Student: The target is the CheW-like domain-containing protein from Malonomonas rubra: MTNDFRVEKREEQIRLFMADGFELSATVFLAQYAMFHSGEQTVLDLLLEEDPFLPAKSTDGEFHLIRKRMLSHVCCPVVLDDALGYSERNVRICFPGGVELQGIVKMDLPSHAARLTDYINGGSEFFPLFAEGESYLVNRHLVRNIVLID

The starting minibinder is: NNPNETPAQIQKKSAIAEIEEIIKIAQRQINDLKKETDEKDIAEYKVLIEKKIAKSYELAEKFGIPTDEIDAAEAEYDAVVAALEQ

Structure prediction before any mutation:
């Protein structure tokens, strides 16, 4: 039997927030390389895969299969290429049950053409939100409403 | 995945796909720029497009990817900017 070490998963600690208010700190498993961009697979890439369940290992060692549609948001590092320009909007994201996040949405459009409505309605199922000191991936399908702050 | 591909070959394929997407978006923005009349909107489009062209060249250099598509987009961008400045 040959030991095949060609692909080992990268581990990343993240915080998962469920639609019902349940919160879980867990490790997720990322591929070494992304499929559609240079570099490593990101948590966003993983959430956007077609698989409906996310494998995660909680800090107490239990293994979970997390239904992605039940995730309202995920706290994890999110890196956008600083060399690309973005129009920014300060928003408050409001979930059912009263949970709120405040932060910046970054849109790859000039400020005149960067309509938050179009970005949210036309974007991926999860979108980044940049709060002070933390980043989130927000499930747009579980957002109750978004308030523009400015 | 092809079992004969090295990690470098896999990353190069992913970078090619990334460049193609970046240039596709840049081309759309160049076409939108042709229609702009407001100086502030023109300046914002120029920043966005120039950053995408620069990122595409950076990736192409890093992964040894031919720049033909990037060169063509840059040439079109330069022509559009020149036309707006008359």

Tutor: All structures and changes in binding here are computed predictions, and none has been checked by measurement.

Student: The first step is S14G, in the binder's first helix. What happens?

Tutor: It is predicted to be advantageous and becomes the template. S14 hydrogen-bonds to the backbone of target A34 and M35 and rests against H37, whereas glycine only grazes this loop. Removing the side chain may let the helix sit closer.

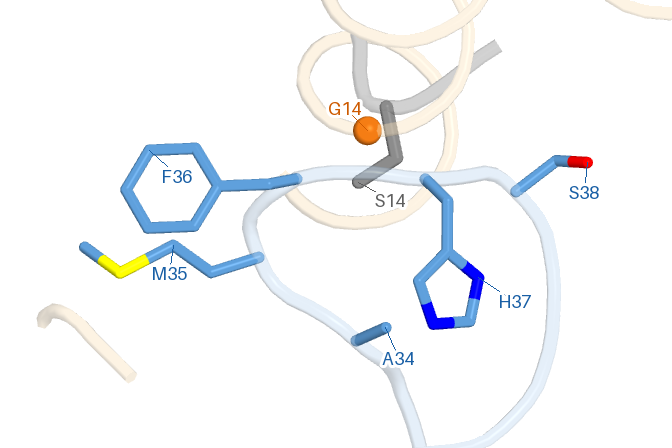
S14G beside target A34 to S38, with the old side chain gray, the new one orange and target residues blue. These views use one predicted model apiece and draw its polar contacts as dashes; some don't hold up in repeat predictions, and the text doesn't count them.

Student: And G14N at the same position?

Tutor: It is expected to reduce affinity sharply, so G14 stays. No reliable complex emerges, plausibly because asparagine crowds the target loop that glycine skims.

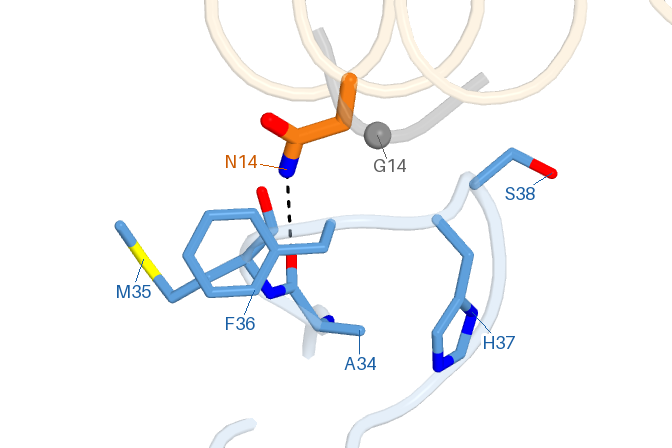
G14N beside target A34 to S38.

Student: What about Q11S with Y45E?

Tutor: The pair is predicted to be damaging and is dropped. Serine hardly reaches target Y33, which Q11 lies against. In the second helix, E45 keeps Y45's contact with target P110 but trades packing against H112 for a hydrogen bond. Lost packing at either site could be responsible.

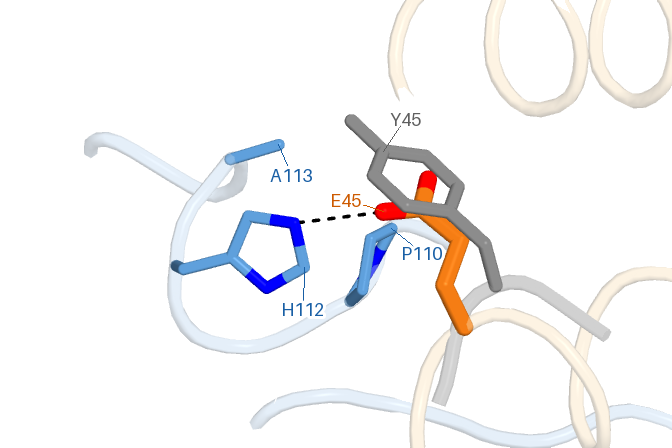
Y45E with target P110, H112 and A113.

Student: How do Q11F and K52Y fare together?

Tutor: They are expected to reduce affinity greatly, leaving the template unchanged. K52's salt bridge to target D108 needs a charge that tyrosine lacks, but with no trustworthy model of the complex, neither mutation can be singled out.

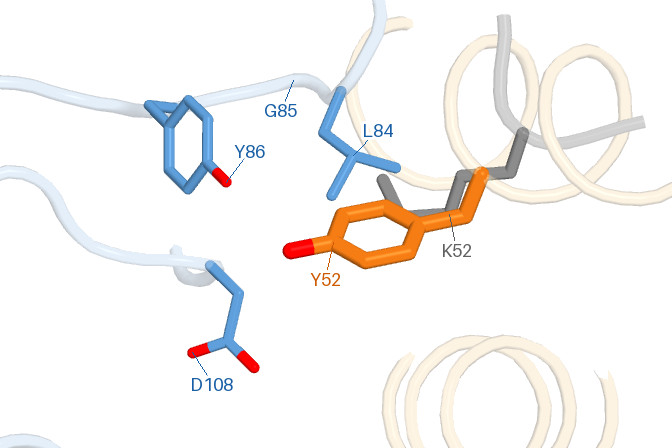
K52Y with target L84, G85, Y86 and D108.

Student: Next is Q9E with Q11R.

Tutor: This is predicted to be tolerated, without gain, and is not kept. Binder position 9 has no lasting target contact either way. Arginine, long and flexible like glutamine, still lies against target Y33.

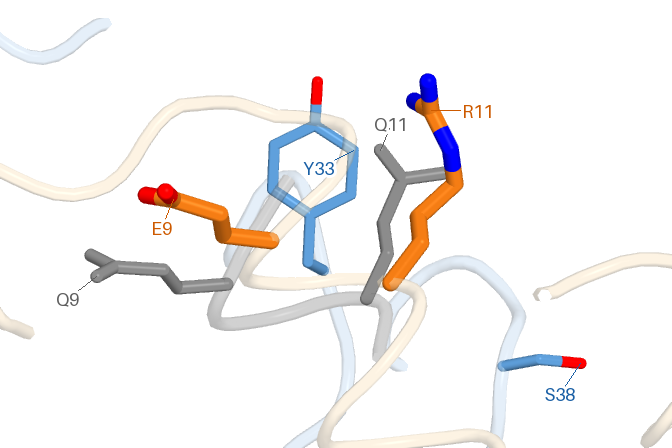
Q11R and Q9E with target Y33 and S38.

Student: What of E18Y plus K52V?

Tutor: They are predicted to be very damaging and are discarded. E18, in the first helix, leans on target H37 and hydrogen-bonds to the side chain and backbone of S38, while K52 pairs with target D108. Both polar anchors are replaced at once, and the binder's placement becomes uncertain.

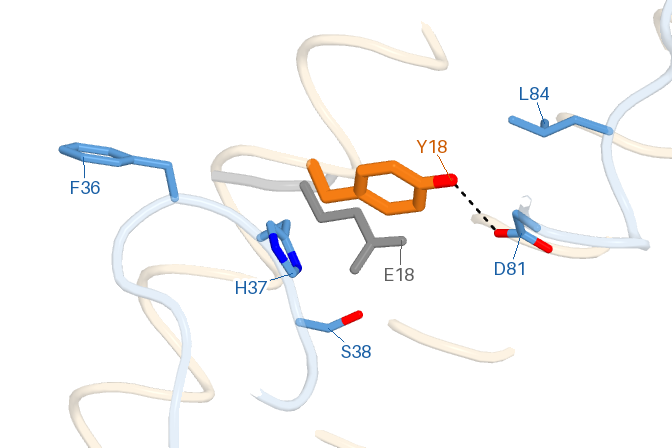
E18Y with target F36, H37, S38, D81 and L84.

Student: And N4F combined with G14N?

Tutor: Affinity is expected to fall steeply, so the template stands. Again there is no dependable complex. N4, in the binder's opening loop, has no steady contact to lose, and G14N alone is enough for such a result.

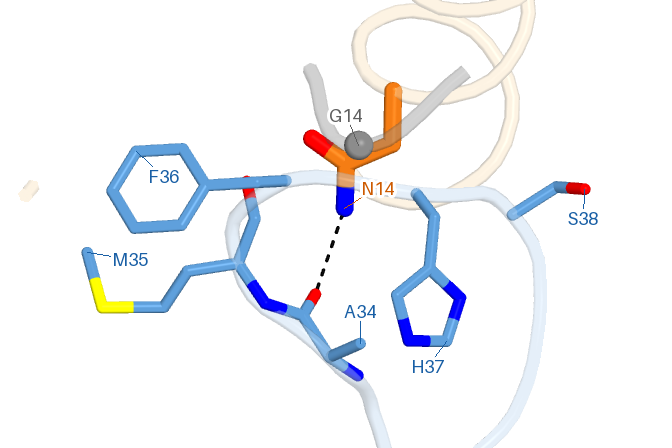
G14N beside target A34 to S38.

Student: What do A17P and I25L do?

Tutor: They are expected to enhance affinity, and both enter the template. In the first helix, proline meets target F36 as alanine does, while L25 gives up I25's faint touch on target D108. Elsewhere, binder Q11 gains a hydrogen bond to the target's S38 backbone, and binder V47 and L48 reach target L84 and Y86. Proline can bend a helix and may reseat this one, but the credit cannot be divided.

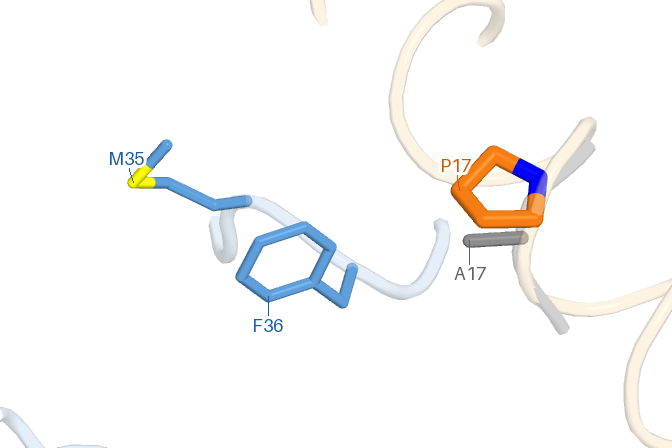
A17P with target M35 and F36.

Student: How about P3A with Q11Y?

Tutor: That is predicted to be severely damaging and is rejected. Binder position 3 stays clear of the target. Y11 touches target Y33 and G39 but loses the hydrogen bond to S38, and the contacts of binder V47 and L48 with target L84 and Y86 vanish. A rigid ring may fit poorly here, though it is not tested alone.

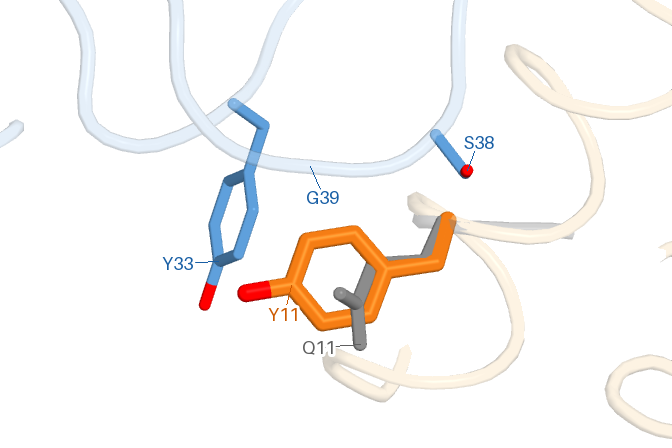
Q11Y with target Y33, S38 and G39.

Student: What does F63Y do, in the second helix?

Tutor: It is expected to reduce affinity, so F63 remains. Either ring rests against target S38, but binder Q11's hydrogen bond moves from S38 to G39, and binder L48 leaves target Y86. The added hydroxyl may nudge the binder out of position.

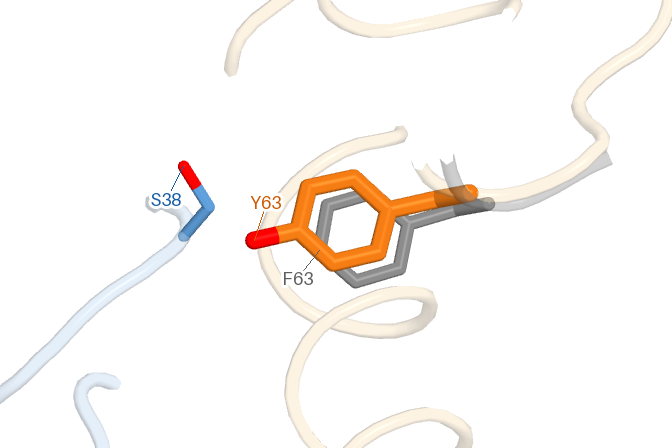
F63Y with target S38.

Student: Then A15G with D41N?

Tutor: A large drop in affinity is expected, and neither is kept. G15 brushes target H37 and S38 as alanine does, and N41 retains aspartate's hydrogen bond and packing with target H112. These local contacts do not explain the result, although binder V47, L48 and K51 lose contacts with target L84, Y86 and D82.

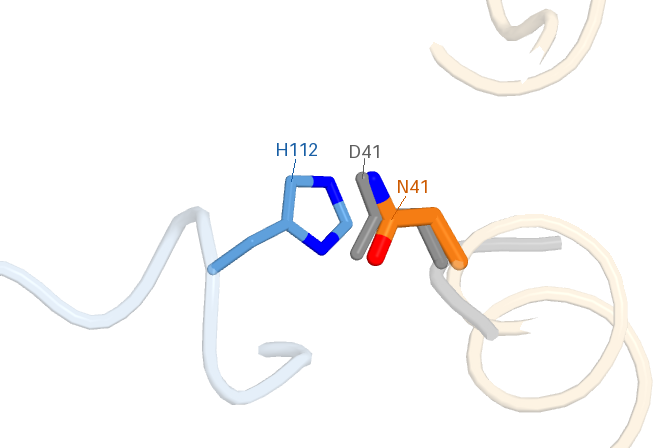
D41N with target H112.

Student: Back at position 63, what about F63E?

Tutor: It is predicted to be highly damaging and is set aside. Glutamate loses the ring's contact with target S38, and binder V47 and L48 slip off target L84 and Y86. Together with F63Y, this suggests a preference for a nonpolar side chain.

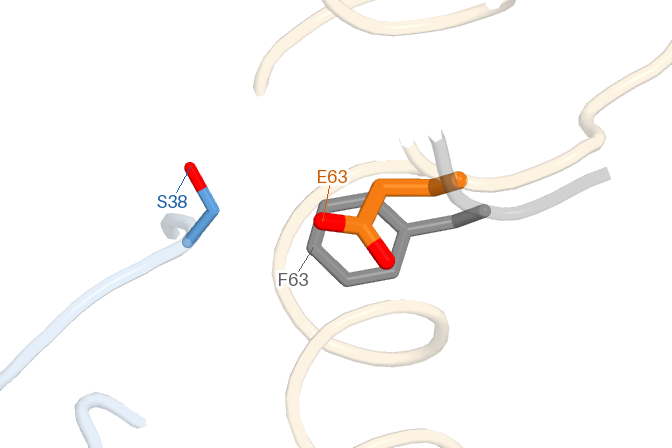
F63E with target S38.

Student: And K51N?

Tutor: It is predicted to be damaging, so lysine stays. From the second helix, K51 lies along target D82 and L84 and hydrogen-bonds to both backbones. The shorter asparagine still touches L84 but bonds to A83 instead, probably lacking the reach for the original arrangement.

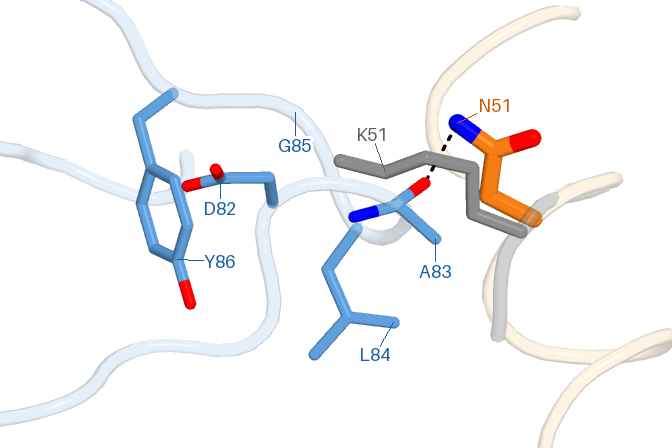
K51N with target D82 to Y86.

Student: What follows from P17V and D41H?

Tutor: They are expected to reduce affinity and are not adopted. Valine still meets target F36, but the backbone hydrogen bond between binder G14 and target H37 disappears. H41 touches target H112 without aspartate's hydrogen bond. Either change could matter.

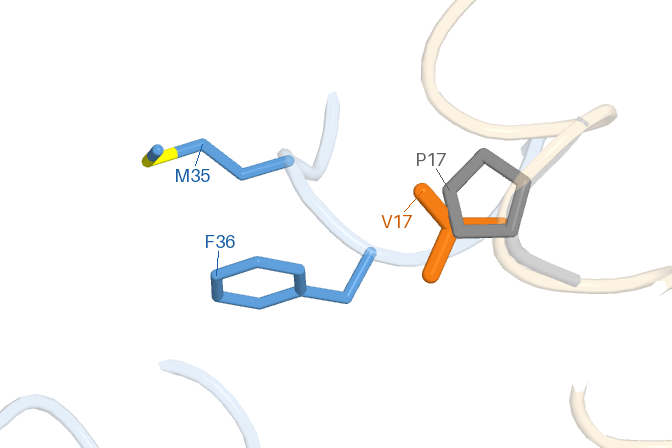
P17V with target M35 and F36.

Student: How does I10K turn out?

Tutor: It is predicted to be damaging, and I10 is retained. Lysine still contacts target Y33 from the first helix, but binder Q11, V47 and L48 lose target S38, L84 and Y86, respectively. Branched, nonpolar isoleucine probably makes a firmer seat for the ring.

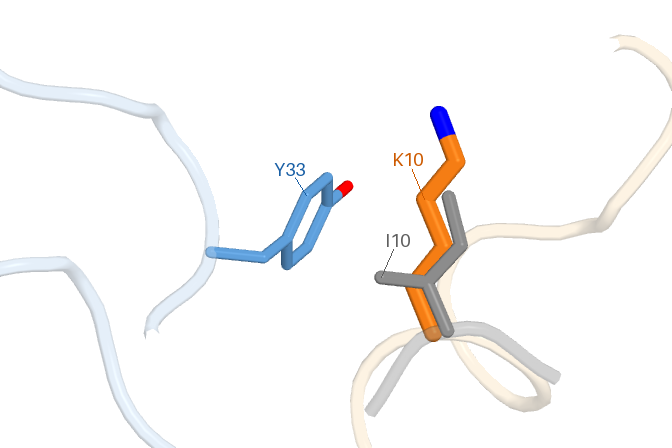
I10K with target Y33.

Student: What about K52E by itself?

Tutor: Affinity is expected to decline, so the template holds. The salt bridge to target D108 is gone, and glutamate only grazes target L84. Binder E36 and D41 also let go of target H112. A positive charge seems to suit this spot opposite an aspartate.

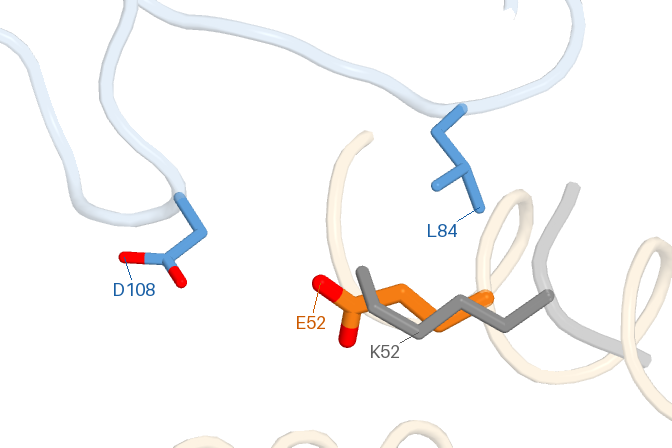
K52E with target L84 and D108.

Student: And L48F, in the second helix?

Tutor: It is predicted to be advantageous and joins the template. Phenylalanine keeps leucine's contacts with target G85, Y86, L109 and P110 and adds D108, while binder Q29 now touches target L109. The broader ring appears to fill this largely nonpolar patch better, even though binder K51 loses its hydrogen bonds to the target backbone.

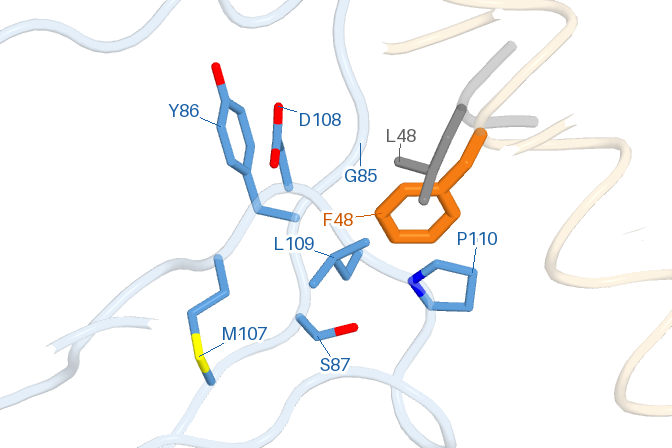
L48F with target G85 to S87 and M107 to P110.

Student: What if F48Q follows?

Tutor: It is expected to reduce affinity drastically, so F48 stays. Glutamine only skims the patch, and binder Q29 loses its contact with target L109. A polar amide is probably a poor substitute for the hydrophobic bulk of leucine or phenylalanine.

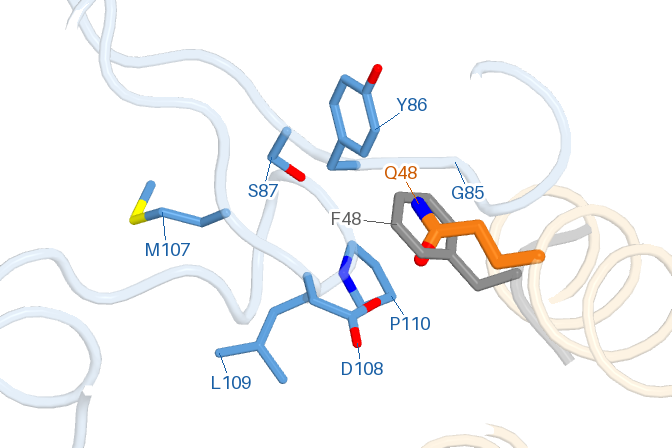
F48Q with target G85 to S87 and M107 to P110.

Student: And Q9E alone?

Tutor: It is predicted to be tolerated but brings no benefit, so Q9 remains. Neither side chain engages the target steadily, which fits the earlier neutral result alongside Q11R.

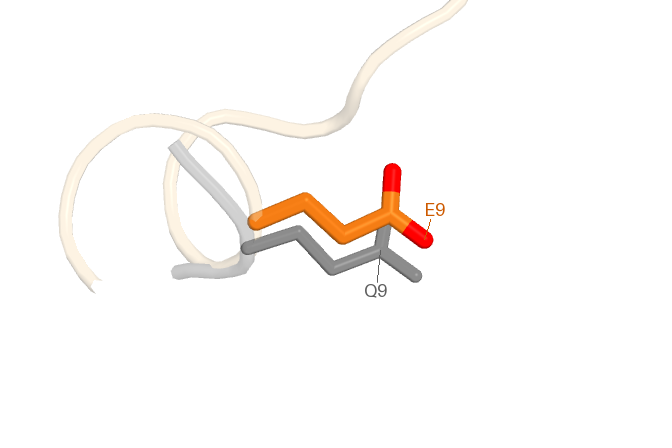
Q9E, with no target residue close enough to be drawn.

Student: Which design is best overall?

Tutor: The template carrying S14G, A17P, I25L and L48F, which is predicted to bind far better than the start: NNPNETPAQIQKKGAIPEIEEIIKLAQRQINDLKKETDEKDIAEYKVFIEKKIAKSYELAEKFGIPTDEIDAAEAEYDAVVAALEQ

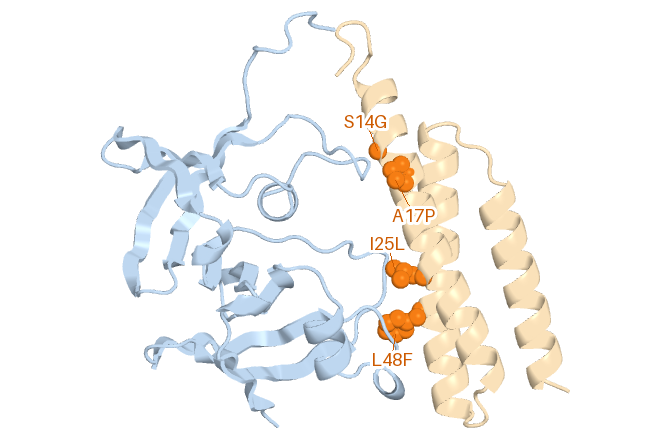
The final complex, with the target pale blue, the binder pale orange and side chains that differ from the start as orange spheres.

Student: So what does this target want from a binder?

Tutor: The predictions favor a first helix fitted closely to the target's Y33 to S38 loop. That means nonpolar I10 and a long, flexible residue at 11 against Y33, and glycine at 14, whose backbone bonds to H37. Binder P17 meets F36, though its benefit is seen only alongside L25, and E18 hydrogen-bonds to S38.

On the second helix, they favor phenylalanine at 48 between the target's Y86 and P110, phenylalanine at 63 against S38, and lysines at 51 and 52, near L84 and D108. Binder D41, E44 and Y45 cover target P110 to H112, although none is tested alone.

They disfavor asparagine at 14 or 51, lysine at 10, a negative charge at 52, polar replacements at 48 or 63 and, less certainly, aromatic rings at 11.